Reading a minibinder interface against a Rothia RelE/ParE toxin

A lone tryptophan lies among the arginine-rich strands that form this binding site, bordered by loops and by the protein's C-terminal tail. It belongs to our target, a RelE/ParE family toxin from a type II toxin-antitoxin system of Rothia. The binder is a 94-residue miniprotein that meets the site with two helices.

Target sequence: MSKQRSLSRPVKSTEFSIVPVGRDVVKNWQDLKAVQANKLADAWDFLTNTPLQYHPERNYPLKGALGSSTVNGNVMDQWQYRNLSNGARIWFCVDEKQKRVYLTRVFTRHPNETK

Starting binder sequence: DLAQLREYIRRLRRTERQYAATAALIARVKRKLVRNRARQREQARTGLATRAEQAETARNIANLELELNMAEQDLDGHVNQRAYYIELIIQVLQ

Structure prediction before any mutation:
């Protein structure tokens, strides 16, 4: 009787951890995983390895009032990751010293218009 | 080369369509903000609205302000993306 099991993915010392810090981030992350798991896995790989790599369509700093967020009492630059389907996006801040990506917002789709 | 140029032009055209759609969204959100801010002023003027009604209007305004800010970020992103693809096209033609 043959048994198969996958090896665990090794983690490099240079990789960022992903830390949810905003309201509903964990819930929305789980919802997003349920509907576009492959795209979210790609987002995870991107955010843990090269979270500050600029791309005009996929990953860029927000501007104006959204261009910063306060995380653990510190004002940090805020970025938007958009390589997801259905208008979904992730807002985050990067602490390069501690190797952390703080998720401030996760949107599972383009925001609905308020009436 | 020609295939690369064709791809950049396709992406440029898509970006222009995205810009137009985002501009239309911004206009709609701004109109909704005008309506909700007017409702808030009327509620304050008459004193007839319940606390729940006042809170709903305030929540609508906060949500619309976030939607507007996000849409304006998206619009600015489309401008940057357009400039990026124009640069790539110029490099291919040189």
């Amino acid at each position: 009787m043959s048994k198969q099991r996958s090896l665990s993915r090794p983690v490099k010392s240079t990789e960022f951890s992903i830390v949810p810090v905003g309201r509903d981030v964990v819930k929305n992350w789980q919802d997003l995983k349920a509907v576009q798991a492959n795209k979210l896995a790609d987002a995870w790989d991107f955010l843990t390895n090269t979270p500050l790599q600029y791309h005009p369509e996929r990953n860029y700093p927000l501007k104006g009032a959204l261009g910063s967020s306060t995380v653990n009492g510190n004002v940090m630059d805020q970025w938007q990751y958009r390589n997801l389907s259905n208008g979904a996006r992730i807002w985050f801040c990067v602490d390069e010293k501690q190797k952390r990506v703080y998720l401030t917002r996760v949107f599972t789709r383009h925001p609905n218009e308020t009436k | 080369d020609l295939a690369q140029l064709r791809e950049y032009i396709r992406r440029l055209r898509r970006t222009e369509r995205q810009y137009a759609a985002t501009a239309a969204l911004i206009a709609r959100v701004k109109r909704k903000l005008v309506r909700n801010r007017a409702r808030q002023r009327e509620q304050a003027r008459t004193g007839l609205a319940t606390r729940a009604e006042q809170a709903e209007t305030a929540r609508n305004i906060a949500n619309l302000e976030l939607e507007l800010n996000m849409a304006e970020q998206d619009l600015d992103g489309h401008v940057n993306q357009r400039a990026y693809y124009i640069e790539l096209i110029i490099q291919v033609l040189q």

Every structure and every effect on binding here is computed by a model that predicts and rates the interface, and none is measured. Each variant adds one mutation to the current lead, the best design so far, and is compared with it.

1. Problem: Leu66, on the binder's second helix, rests against the target's Trp91 and the target's own Leu66. What does L66K do? Solution: It brings a large predicted loss, and the binder can no longer be placed with confidence. The likely reason is that a charged amine is costly to bury against two hydrophobic side chains.

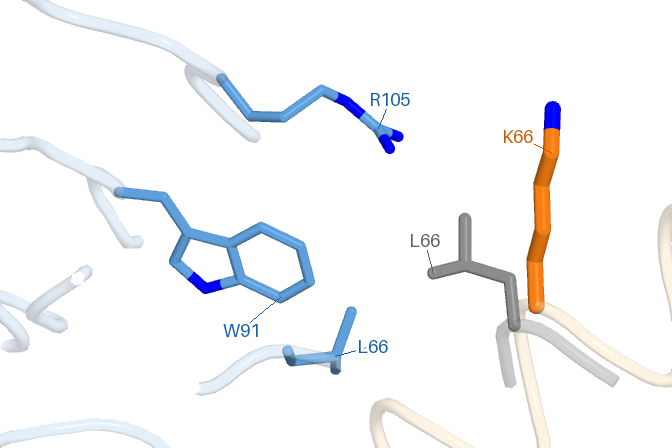
L66K is shown with the old side chain in gray, the new one in orange, and target residues Leu66, Trp91 and Arg105 in blue. Throughout, dashed lines are the polar contacts of just the one model drawn; the description keeps to bonds found in a majority of the models.

2. Problem: On the binder's first helix, Arg14 forms a salt bridge with target Glu57. How does R14K, which keeps the charge, fare? Solution: It is predicted to be neutral and is not kept. Lys14 finds no steady partner. Binder His78 gains a hydrogen bond to Glu57 while binder Tyr85 loses one, and binder Tyr84 leaves target Pro56. The original salt bridge appears dispensable.

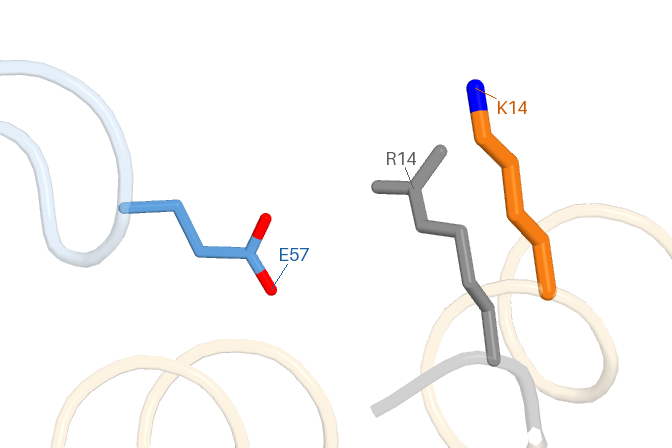
R14K is shown with target Glu57.

3. Problem: Asp74, on the binder's second helix, forms salt bridges with target Arg82 and Arg89. What follows from D74W? Solution: The modelled interface deteriorates sharply, and no reliable pose emerges. Tryptophan presumably leaves both arginines without their countercharge and crowds the space that a small carboxylate occupies.

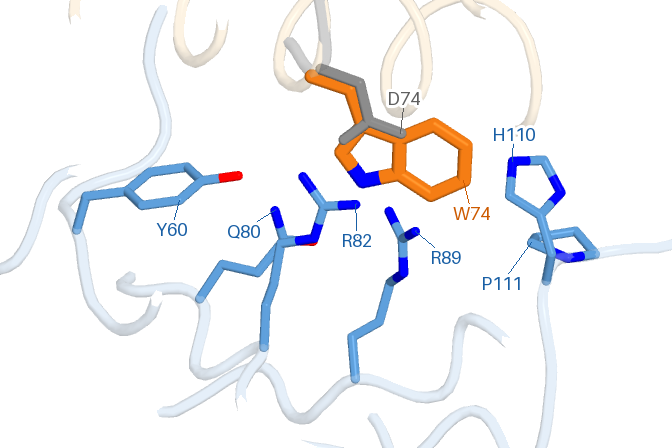
The D74W variant is laid onto the earlier design's pose, near target Tyr60, Gln80, Arg82 and Arg89.

4. Problem: Arg35, on the binder's first helix, only grazes target Lys115. Does R35M make a difference? Solution: Affinity is expected to stay about the same, so the current lead stands. Met35 makes no lasting contact. Elsewhere, binder Glu56 pairs with Lys115, and binder Lys32 and Glu67 settle against target Glu113 and Pro111, respectively. Some contacts with target Thr114 disappear, which may offset these additions.

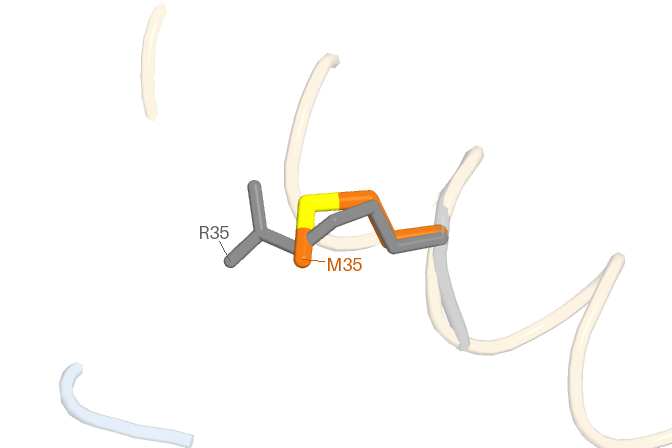
R35M is shown with the old binder laid onto the new pose and no target residue close enough to draw.

5. Problem: Glu67, on the binder's second helix, lies against target Glu113 and hydrogen-bonds to both the backbone and side chain of target Thr114. What should we expect of E67H? Solution: The prediction hardly changes, and the mutation is left behind. His67 trades those contacts for packing against target Pro111, and binder Asn63 loses touch with Thr114. Perhaps the new packing compensates, or the hydrogen bonds are worth little in competition with water.

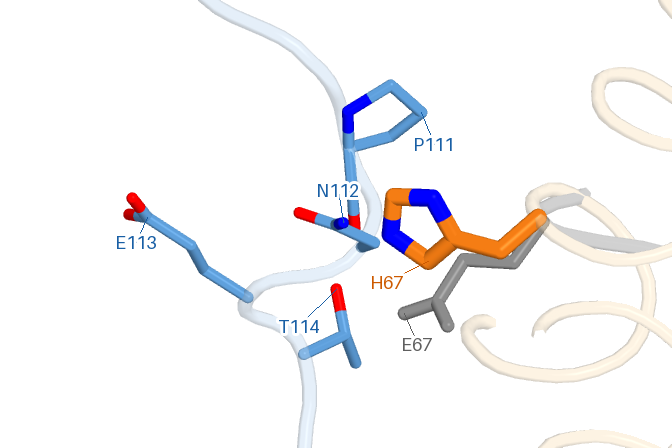
E67H is shown beside target Pro111, Asn112, Glu113 and Thr114.

6. Problem: Lys32, on the binder's first helix, makes a salt bridge with target Glu113 and a hydrogen bond to the backbone of target Thr114. What is the effect of K32Y? Solution: It is expected to reduce affinity. The pose becomes uncertain, so no new contacts can be read. A neutral, rigid ring probably cannot replace a flexible amine that serves both an acid and the neighboring backbone.

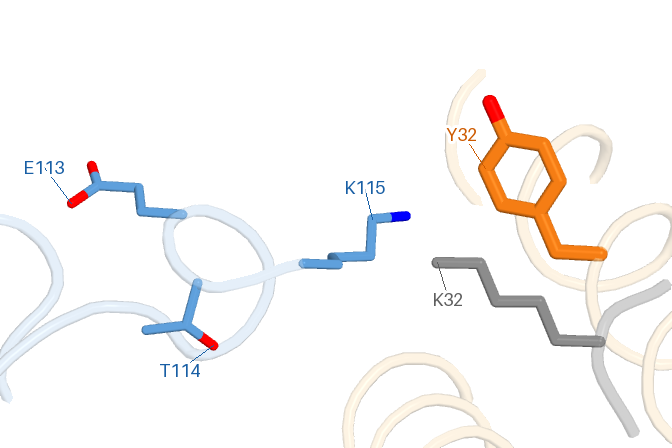
K32Y is shown with target Glu113, Thr114 and Lys115.

7. Problem: Gln73, on the binder's second helix, touches target Leu62 and Lys63 and hydrogen-bonds to the Lys63 backbone. How does the similarly sized replacement Q73M compare? Solution: It is predicted to be strongly deleterious, with no dependable placement of the binder. Methionine offers packing but lacks the amide, which suggests that the hydrogen bond to this loop matters.

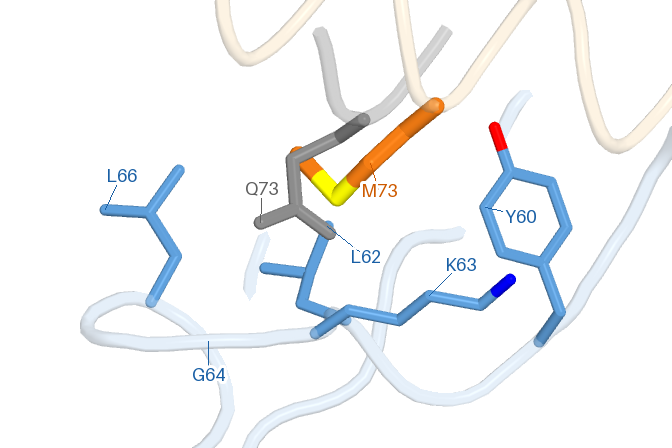
Q73M is shown near target Tyr60, Leu62, Lys63 and Leu66.

8. Problem: Tyr85, late in the binder's second helix, hydrogen-bonds to target Glu57. What happens when Y85K puts a positive charge there? Solution: The result is a predicted loss, and the model settles on no clear pose. Lysine could in principle pair with the glutamate, but the tyrosine's shape and packing surface seem to be worth more than an opposite charge.

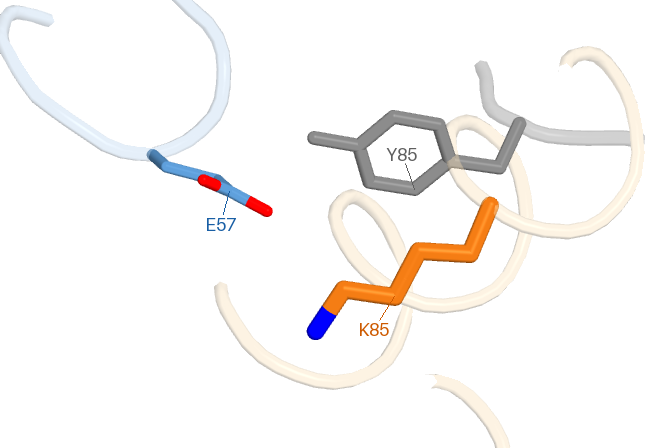
Y85K is shown with target Glu57.

9. Problem: Gln81, one turn earlier on the same binder helix, leans on target Glu57. What does the shorter, branched side chain of Q81T bring? Solution: The modelled interface improves, and this variant becomes the current lead. Thr81 keeps the Glu57 contact and adds a hydrogen bond to the backbone of target Pro56. A hydroxyl held close to the helix probably engages this loop with little flexibility to give up.

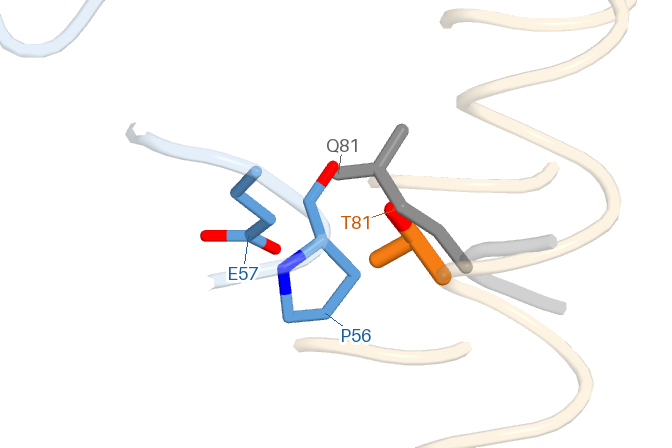
Q81T is shown beside target Pro56 and Glu57.

10. Problem: In the current lead, which now carries Thr81, binder Tyr85 rests against target Glu57. Where does Y85E take us? Solution: Affinity is expected to fall steeply, and no trustworthy pose is found. As with lysine, the ring is gone, and repulsion from Glu57 may add a further penalty.

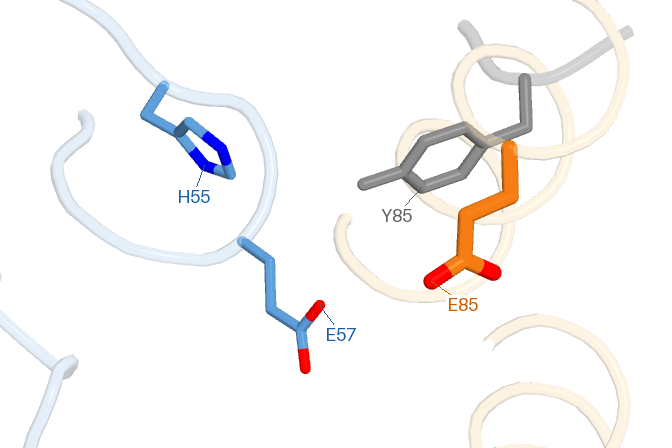
Y85E is shown with target His55 and Glu57.

11. Problem: Binder Gln73 still lies along target Leu62 and Lys63, bonded to the latter's backbone. What comes of the larger surface of Q73W? Solution: A large predicted loss follows, leaving the binder's position unresolved. The indole is probably too bulky to sit beside the loop and reproduce the amide's hydrogen bond.

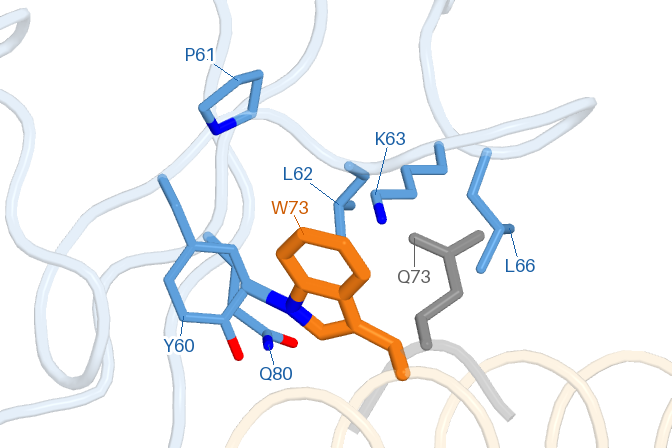
Q73W is shown among target Tyr60, Pro61, Leu62, Lys63, Leu66 and Gln80.

12. Problem: Arg28, on the binder's first helix, forms a salt bridge with target Glu113. How does the interface respond to R28K? Solution: The mutation is predicted to be neutral and is not carried forward. Lys28 holds no steady contact, and Glu113 also loses its salt bridge with binder Lys32 and its packing with binder Leu25 and Glu67. Glu67 instead meets target Pro111 and Asn112, so the tail seems able to accept more than one arrangement.

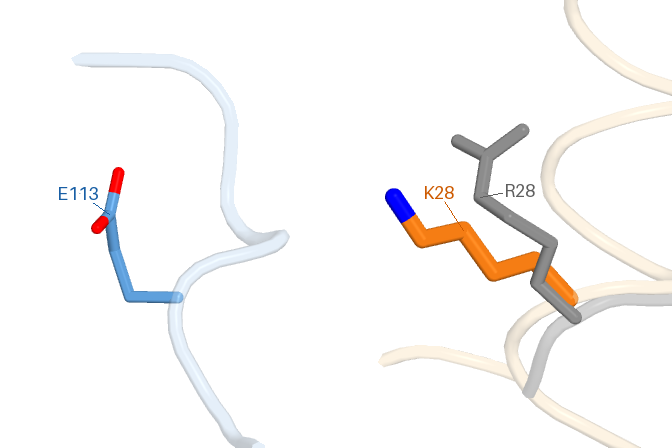
R28K is shown with target Glu113.

13. Problem: Consider again binder Gln73, with its packing against target Leu62 and Lys63 and its backbone hydrogen bond. What does the short, acidic side chain of Q73D do? Solution: The modelled interface deteriorates greatly, and the complex cannot be predicted with confidence. A carboxylate cannot donate a hydrogen bond as an amide can, and its charge may be costly against this loop despite the nearby lysine.

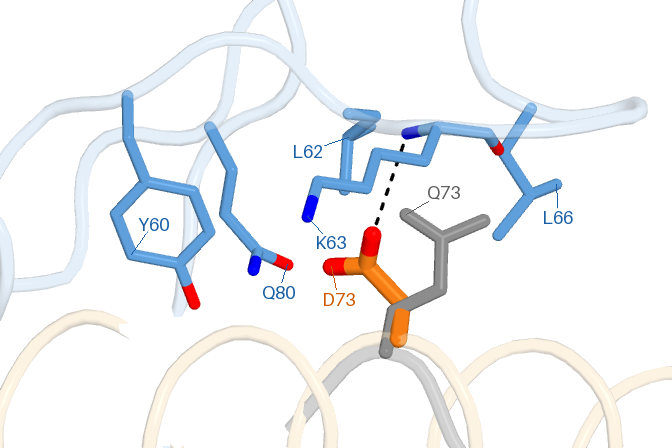
Q73D is shown near target Tyr60, Leu62, Lys63, Leu66 and Gln80.

14. Problem: Gly77, within the binder's second helix, makes only glancing contact with target Pro56. What is the effect of adding a methyl group through G77A? Solution: It gives a large predicted gain and joins Thr81 in the current lead. Ala77 now nestles against target Tyr60. The methyl likely fills a gap beside the ring, and alanine also favors a helix much more than glycine does.

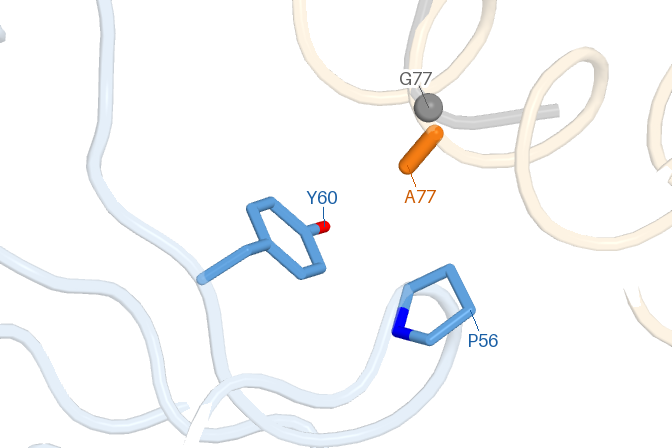
G77A is shown with target Pro56 and Tyr60.

15. Problem: With Ala77 in place, binder Gln73 keeps its contacts with target Leu62 and Lys63, including the backbone hydrogen bond. How does Q73N fare? Solution: It is expected to enhance affinity, and the variant becomes the current lead. Asn73 retains the hydrogen bond and the Leu62 contact, while binder Asp76 takes over the packing against Lys63. Binder Asp74 gains a hydrogen bond to target Gln80, and binder Leu66 regains contact with target Trp91. The shorter amide may let the helix seat more closely.

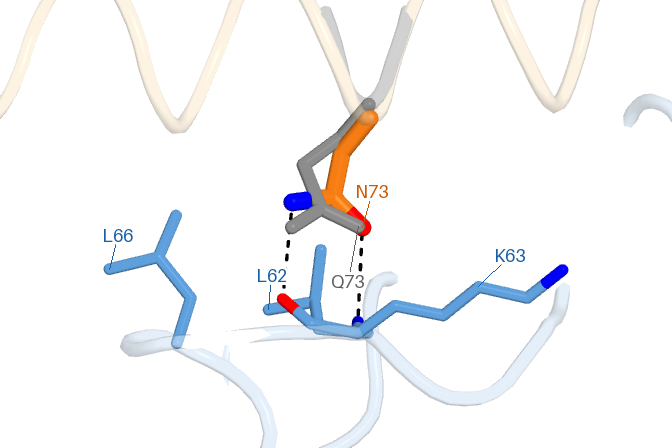
Q73N is shown beside target Leu62, Lys63 and Leu66.

16. Problem: Binder Asn73 now touches target Leu62 and bonds to the backbone of target Lys63. What happens with N73Y, which offers a ring and a hydroxyl? Solution: The mutation is predicted to be highly deleterious, and no convincing pose remains. Tyrosine can donate a hydrogen bond, but its hydroxyl probably lies too far from the helix, on a ring too large for the space.

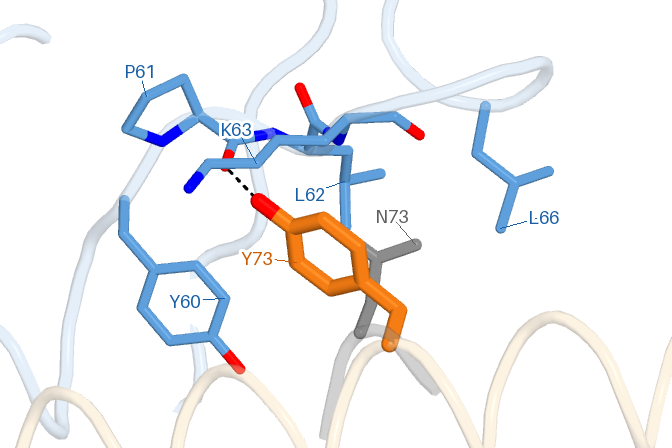
N73Y is shown among target Tyr60, Pro61, Leu62, Lys63 and Leu66.

17. Problem: Binder Arg28 still pairs with target Glu113. What does R28K do now that the current lead includes Asn73 and Ala77? Solution: Again there is no clear predicted gain or loss, and arginine stays. This time Lys28 keeps the salt bridge and lies against Glu113, while binder Leu25 loses that contact. Binder Arg35 bonds to the backbone of target Lys115, and binder Asn63 meets target Thr114. Either positive residue appears adequate.

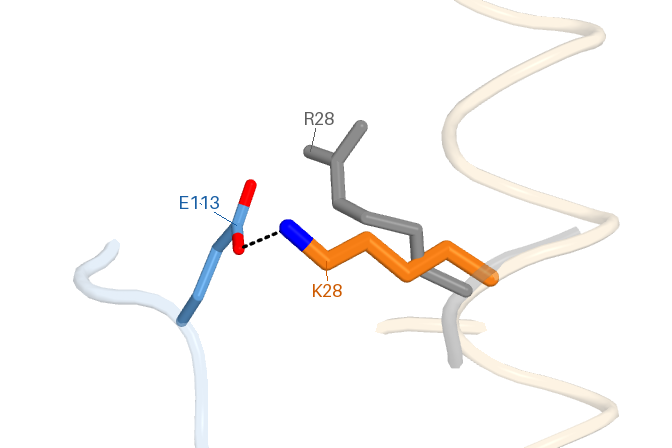
R28K is shown next to target Glu113.

18. Problem: Asn69, on the binder's second helix, sits against target Leu66. What follows when N69G removes the side chain? Solution: The modelled interface is rated about the same, and the current lead is retained. Gly69 scarcely reaches that leucine, which suggests that the asparagine's contact contributes little.

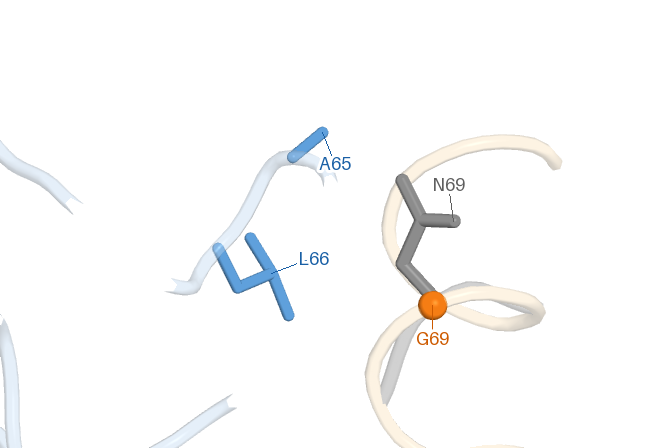
N69G is shown with target Ala65 and Leu66.

The best design overall combines Q81T, G77A and Q73N. Its interface is confidently modelled, and it shows a large predicted gain over the start.

Final binder sequence: DLAQLREYIRRLRRTERQYAATAALIARVKRKLVRNRARQREQARTGLATRAEQAETARNIANLELELNMAENDLDAHVNTRAYYIELIIQVLQ

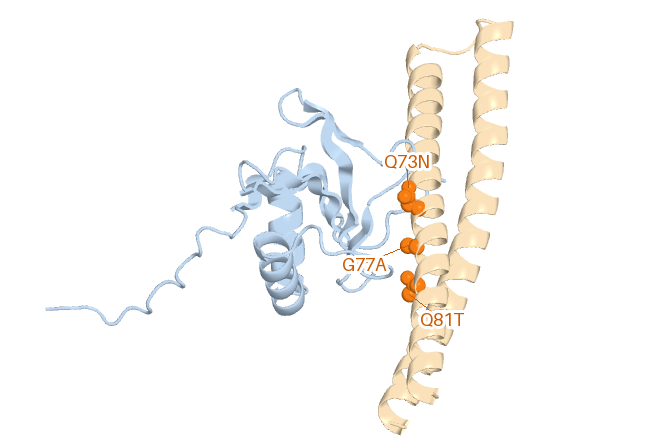
The whole final complex is shown with the target in pale blue, the binder in pale orange, and the side chains that differ from the start as orange spheres.

What, then, does this target want from a binder? The predictions favor an interface carried mainly by the second helix. Binder Leu66 supplies a hydrophobic partner for target Trp91, and binder Asp74 supplies a compact acid for target Arg82 and Arg89. Between them, binder Met70 lies against target Arg89, Trp91, Phe107 and Pro111, although no variant tests its importance.

Along the target's stretch from Pro56 to Lys63, the predictions favor small, closely fitted binder side chains. Position 73 suits a neutral amide, preferably asparagine, bonded to the loop backbone. Position 77 suits alanine against target Tyr60, and position 81 suits threonine, which in the final design bonds to the backbone of both Pro56 and Glu57. Toward the ends of the interface, the models prefer binder Tyr85 beside target Glu57 and binder Lys32 at the target's tail.

Binder positions 14, 28, 35, 67 and 69 tolerate the replacements tried, so a visible contact need not be an important one. For predicted affinity, the changes to avoid are lysine at 66, a bulky ring in place of the charge at 32 or 74, a charge of either sign at 85, and methionine, aspartate or an aromatic residue in place of the amide at 73.